Engineer: The target is a zinc-finger domain-containing protein from Bacillus: MNAKETRIRIINIQEQHCRGCEYLFGSYQHCINTCEQGKEVYQLGKSLSREENTRKKNAEWKWDQLCEETIQLRNTGMSLVEIAKRLKCRASSLRDHLKKRGLYE

The starting minibinder is: NSPAELEREFKRILRLARRKTRELMKEHGGDVRELKRRIRQWLDDIGAPSEGLGPLPFRLAVMVEEAVRRANQ

A model of the two together, with the target as the first chain:
Amino acid sequence: MNAKETRIRIINIQEQHCRGCEYLFGSYQHCINTCEQGKEVYQLGKSLSREENTRKKNAEWKWDQLCEETIQLRNTGMSLVEIAKRLKCRASSLRDHLKKRGLYE
Amino acid sequence: NSPAELEREFKRILRLARRKTRELMKEHGGDVRELKRRIRQWLDDIGAPSEGLGPLPFRLAVMVEEAVRRANQ
């Protein structure tokens, strides 16, 4: 089952069962350990969380590469705006990712 | 995290989310879609443990819906 199908199944269970459930804002342990519908939602959600974490790691890897390229281009005298245009990204995004890595002037 | 620690953290986050929802309604009114977007962003910002608290987004979405519904009564 792919991520789209997984999300649809979670939505259906939550809208059909969990929305009206007396435990919705009650014991969390009941929902993940006792309720059969809750256990299924919990397990399906864990599989999505693993996939989202992989996407986040891939996005960070891409920004690691862009930041490394930025340092190289900055050493040739290019401004951040010129670098962002060349790398086809927003200058504000590039600045934020440089700051996150301790590479911003 | 022990089961008891997760239960306490879950309840704490729900209390904080109720307060945050009221704050967001003062800023953004009863726009349910915008409120859901902002409460989800808030949940990500506070760094809630991803393990064991996975069903929180739905609960916060329902909490926003209920808060807007009560405000319109």
């Amino acid at each position: 089952m792919n991520a789209k199908e997984t999300r649809i199944r979670i939505i259906n269970i939550q809208e059909q069962h969990c929305r009206g459930c007396e435990y919705l804002f009650g014991s969390y342990q009941h929902c993940i350990n006792t309720c059969e519908q809750g256990k299924e939602v919990y397990q399906l959600g864990k599989s999505l969380s693993r996939e989202e974490n992989t996407r986040k790691k891939n996005a960070e890897w891409k920004w690691d590469q862009l930041c490394e390229e930025t340092i190289q281009l900055r050493n040739t005298g290019m401004s951040l705006v010129e670098i962002a245009k060349r790398l086809k990204c927003r200058a504000s995004s590039l600045r934020d990712h440089l700051k996150k890595r301790g590479l911003y002037e | 995290n022990s089961p008891a620690e997760l239960e306490r953290e879950f309840k704490r986050i729900l209390r904080l989310a109720r307060r945050k929802t009221r704050e967001l309604m003062k800023e953004h009114g009863g726009d349910v879609r915008e409120l859901k977007r902002r409460i989800r962003q808030w949940l990500d910002d506070i760094g809630a443990p991803s393990e064991g608290l996975g069903p929180l987004p739905f609960r916060l979405a329902v909490m926003v819906e209920e808060a807007v519904r009560r405000a319109n009564q």

Analyst: All structures and binding outcomes here are computed, not measured.

Engineer: What does F58Q do? In the binder's third helix, F58 rests against target Q14, C18, R19 and L24.

Analyst: It ranks far lower than the start, and the binder can no longer be placed reliably. A flexible, polar glutamine probably cannot replace the ring's broad nonpolar surface. The start remains the running best.

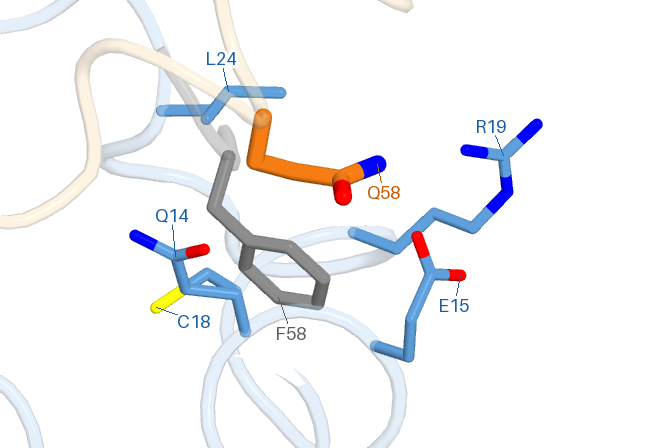
F58Q near target Q14, E15, C18, R19 and L24, with the old side chain gray, the new one orange and target residues blue. In every panel, a dashed line is a polar contact in that particular model; only those that persist from model to model count as bonds in the text.

Engineer: What about P3I/R18G in helix 1? The binder's P3 backbone hydrogen-bonds to target Q29, and its R18 grazes target F25.

Analyst: The pair is expected to hurt and is dropped. Its binding position is uncertain. Losing proline may alter the helix's start, and glycine may loosen its middle, but this design cannot separate the effects.

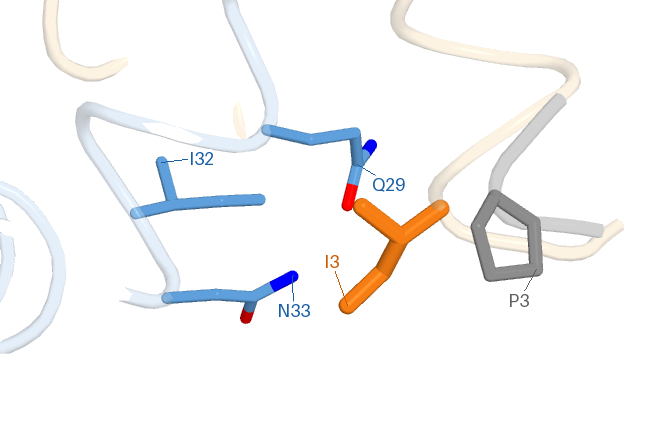
P3I laid onto the earlier pose, near target Q29, I32 and N33.

Engineer: And P55L? The binder's proline, in helix 3, lies against target Y28.

Analyst: It ranks higher and becomes the running best. Leucine keeps Y28 and reaches target V41, probably filling this hydrophobic patch better. The binder's E51 and G54 backbones gain hydrogen bonds to target Y28 and Q14, respectively, and E51 meets target Y42. Meanwhile, binder L14 leaves target F25, and binder G52 and L53 lose their Y28 contacts.

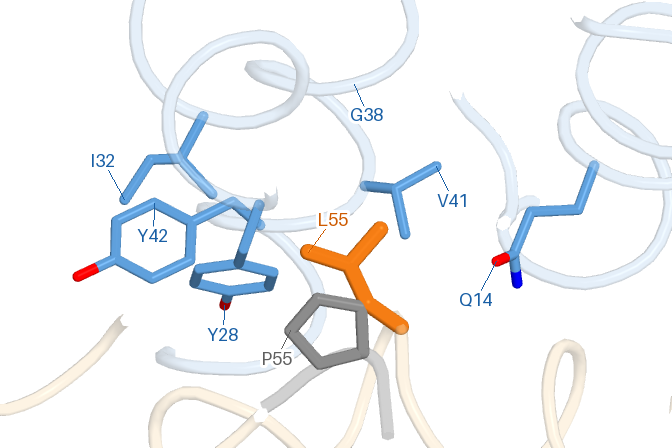
P55L among target Q14, Y28, I32, G38, V41 and Y42.

Engineer: How does K11Q/S50A fare on top of that? Binder K11, in helix 1, has no stable target contact, while S50, in helix 3, skims target G45 and S49.

Analyst: It is expected to enhance affinity, and both mutations join the running best. Q11 hydrogen-bonds to the backbone of target G26, binder L14 regains target F25, and A50 stays marginal. The new bond is a plausible explanation, though neither mutation is tested alone.

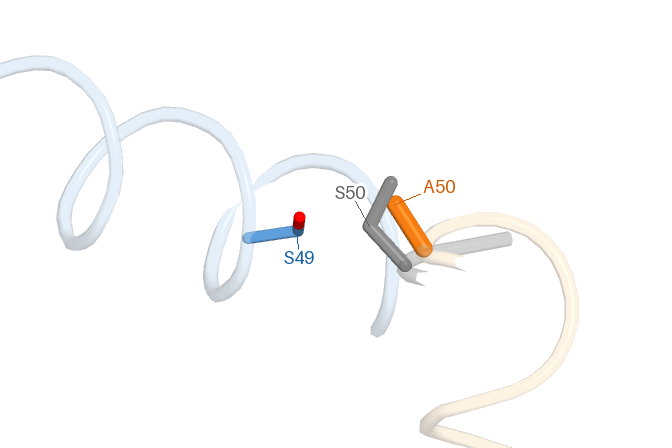
S50A beside target S49.

Engineer: What about L53T/R59W in helix 3? Binder L53 touches target S49. R59 hydrogen-bonds to target Q14 and the L24 backbone, while lying along target L24 and F25.

Analyst: This ranks far lower and is set aside. The binder shifts, with T53 only brushing target I10, V41 and Y42, and binder F58 losing its contact with target E15. W59 touches target L24, F25 and Y28 without arginine's hydrogen bonds. Their loss may matter, but either mutation could contribute.

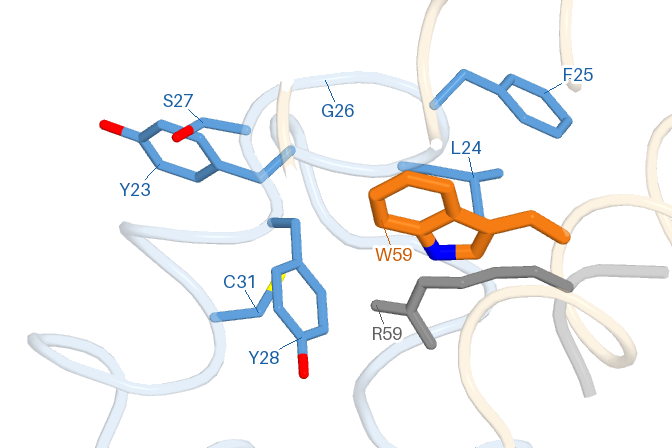
R59W with target Y23, L24, F25, G26, S27, Y28 and C31.

Engineer: And R59F alone, replacing that same arginine bonded to target Q14 and L24?

Analyst: It is expected to reduce affinity sharply, so arginine stays. Phenylalanine still meets target L24 and F25, but its side chain cannot donate hydrogen bonds. That suggests nonpolar contact alone is insufficient here.

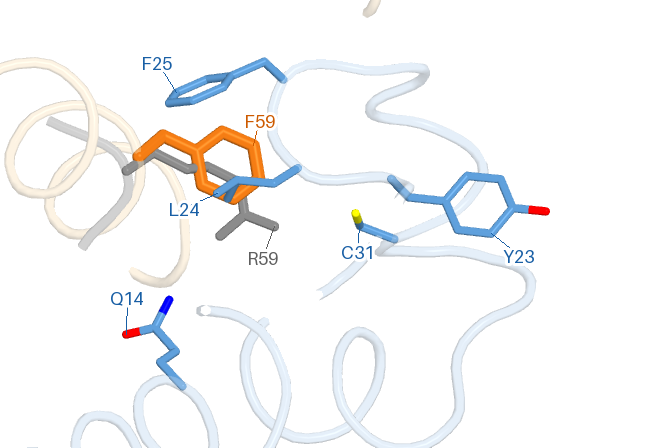
R59F with target Q14, Y23, L24, F25 and C31.

Engineer: What does R18E do to the helix 1 position that grazes target F25?

Analyst: It is expected to hurt and is not kept. E18 has no lasting target contact. So faint an original contact hardly explains the result, although reversing the charge could disturb the binder's own electrostatics.

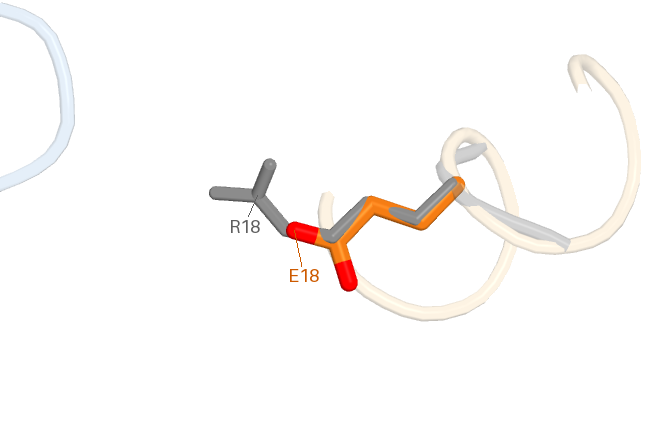
R18E, with the old binder laid onto the new pose and no target residue close enough to draw.

Engineer: How about H28F? This histidine in the binder's first helix makes no consistent contact with the target.

Analyst: It ranks about the same, leaving the running best unchanged. Phenylalanine also stays off the interface, which probably explains the tolerance. A hydrogen bond appears between binder E7 and target S27, without an evident benefit.

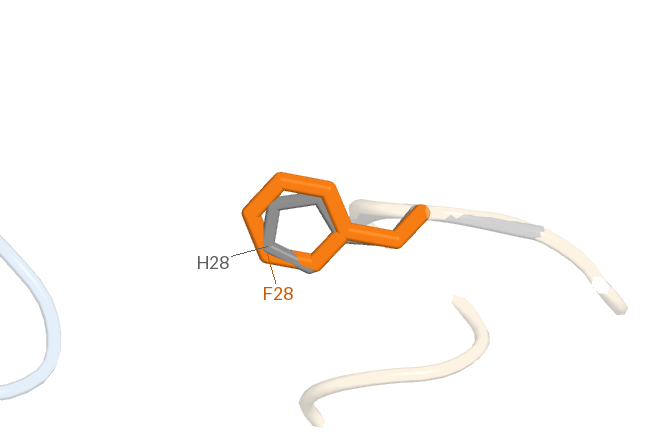
H28F, with the old binder laid onto the new pose and no target residue within drawing range.

Engineer: And A50L, where the binder's alanine skims target G45 and S49?

Analyst: It is expected to make little difference, so A50 stays. Leucine only brushes target Y28, apparently burying too little additional surface to matter.

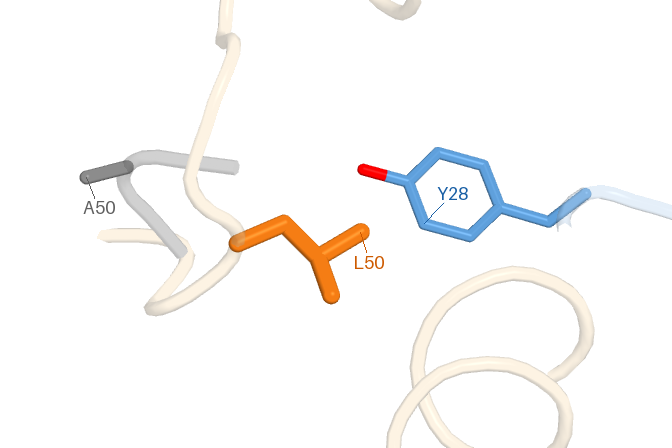
A50L near target Y28, with the old binder laid onto the new pose.

Engineer: What about E65F? Binder E65, in helix 3, forms a salt bridge with target R19.

Analyst: It ranks far lower and is discarded. No dependable binding arrangement emerges. Phenylalanine has no negative charge to pair with the arginine, so losing the salt bridge is the likely cause.

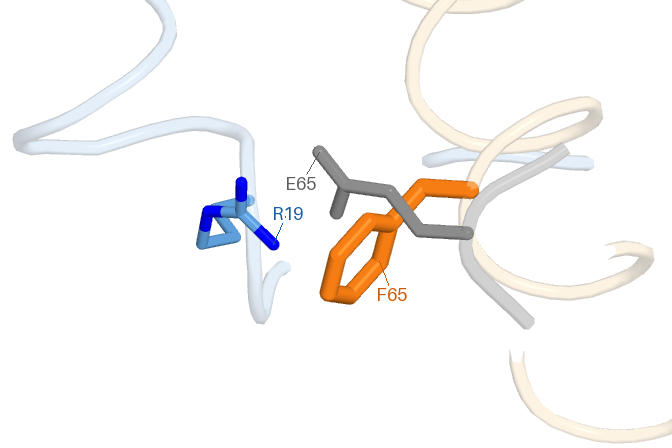
E65F beside target R19.

Engineer: How does F58H/R59F fare? Binder F58 covers target Q14, E15, C18, R19 and L24, while R59 bonds to Q14 and L24 and touches F25.

Analyst: It is expected to hurt greatly, and neither mutation is kept. The predictions do not settle on a pose. R59F is already damaging alone, so the share due to the smaller, more polar histidine is unclear.

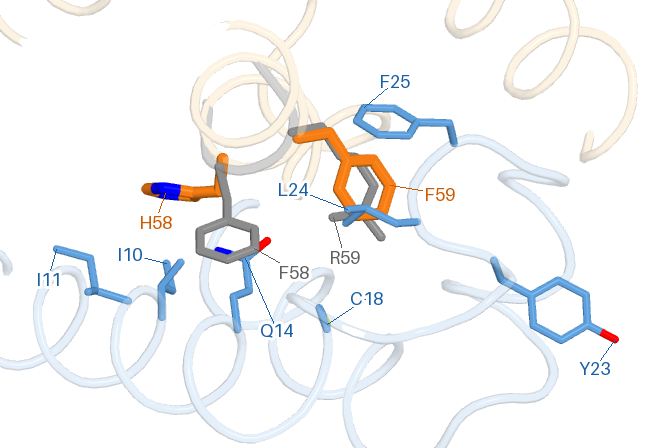
F58H/R59F laid onto the earlier pose, near target I10, I11, Q14, C18, Y23, L24 and F25.

Engineer: And F58L, replacing the ring over that same target patch around C18 and L24?

Analyst: It ranks far lower, so F58 stays. Leucine retains most of the patch but misses target E15. Binder E7 and L14 lose packing against target Q29 and F25, respectively, and binder K36 approaches the similarly charged target R19. Hydrophobicity seems insufficient without phenylalanine's size and flat shape.

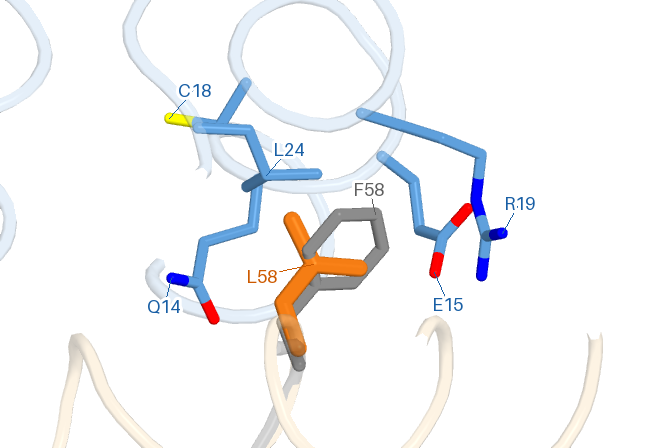
F58L near target Q14, E15, C18, R19 and L24, with the old binder laid onto the new pose.

Engineer: What happens with E65W, at the glutamate paired with target R19?

Analyst: It is expected to reduce affinity greatly and is dropped. The binder's placement becomes uncertain. As with phenylalanine, an aromatic side chain apparently cannot substitute for the charge pair.

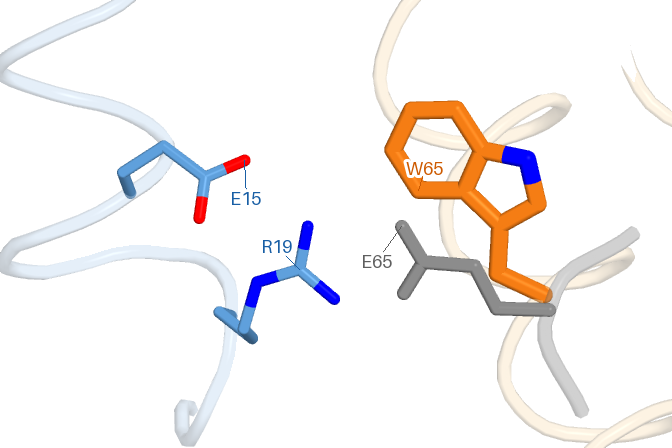
E65W near target E15 and R19.

Engineer: What about A50Y/R59L? Binder A50 lightly meets target G45 and S49, and R59 supplies hydrogen bonds to target Q14 and L24.

Analyst: The design ranks far lower, and the running best stands. The binder shifts, Y50 settles against target Y28, and binder E7 bonds to target S27. L59 keeps target L24 and F25 but loses the hydrogen bonds. That fits the other R59 replacements, though tyrosine's effect is not isolated.

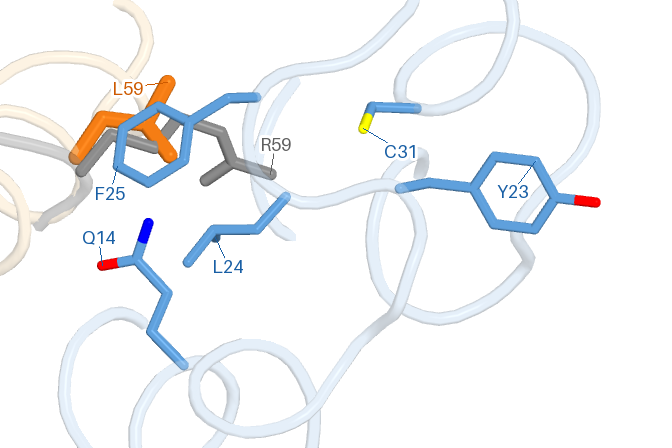
R59L with target Q14, Y23, L24, F25 and C31.

Engineer: And G52F? This helix 3 glycine has a backbone hydrogen bond to target Y28 that comes and goes between predictions.

Analyst: It is expected to help and joins the running best. F52 lies against Y28 in place of that bond. Binder L55 trades Y28 for target C31, and binder E7 bonds to target S27. The added aromatic contact probably contributes, and replacing glycine may also steady the helix.

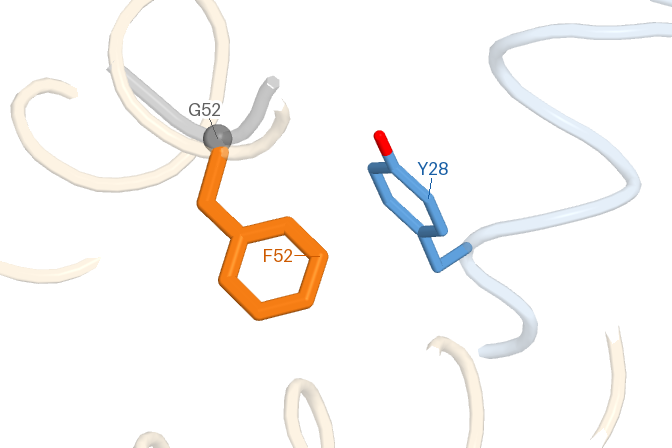
G52F beside target Y28.

Engineer: How does F10L/E65R fare? Binder F10, in helix 1, touches target Y28, and E65 pairs with target R19.

Analyst: It ranks far lower and is not kept. L10 still meets Y28, but R65 puts a positive charge beside R19. Binder E7 loses its bond to target S27 and its packing against Q29, while binder L55 returns from target C31 to Y28. Replacing attraction with repulsion is a likely cause, though F10L may contribute.

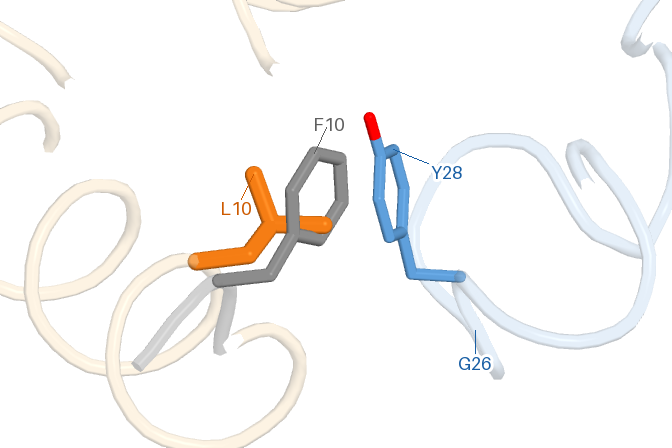
F10L near target G26 and Y28.

Engineer: Which design is best overall?

Analyst: The one carrying K11Q/S50A/G52F/P55L ranks far higher than the start and has a confidently predicted interface. Its sequence is: NSPAELEREFQRILRLARRKTRELMKEHGGDVRELKRRIRQWLDDIGAPAEFLGLLPFRLAVMVEEAVRRANQ

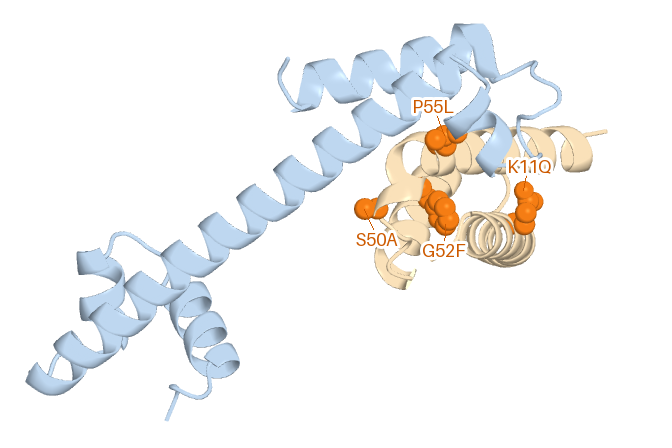
The final complex, with the target pale blue, the binder pale orange and side chains that differ from the start as orange spheres.

Engineer: What does this target want from a binder?

Analyst: In the binder's third helix, the predictions favor a broad nonpolar ring at 58 over target C18 and L24, arginine at 59 to hydrogen-bond with target Q14 and the L24 backbone, and a negative charge at 65 facing target R19. They also favor leucine at 55 against target C31, V41 and Y42, and phenylalanine at 52 against target Y28.

In the modelled complex, binder E7 engages target S27 through Q29, binder F10 meets Y28, and binder L14, V62 and M63 cover target F25, though none is tested alone. Binder Q11, which bonds to the target's G26 backbone, is favored as a pair with A50.

The predictions argue against smaller or more polar residues at binder position 58, hydrophobic replacements at 59, removing or reversing the charge at 65, and glutamate at 18. Extra bulk that hardly reaches the target, as in H28F or A50L, brings no expected gain. Hydrophobic additions are favored where they meet nonpolar target surface while preserving the hydrogen bonds of R59 and the salt bridge of E65.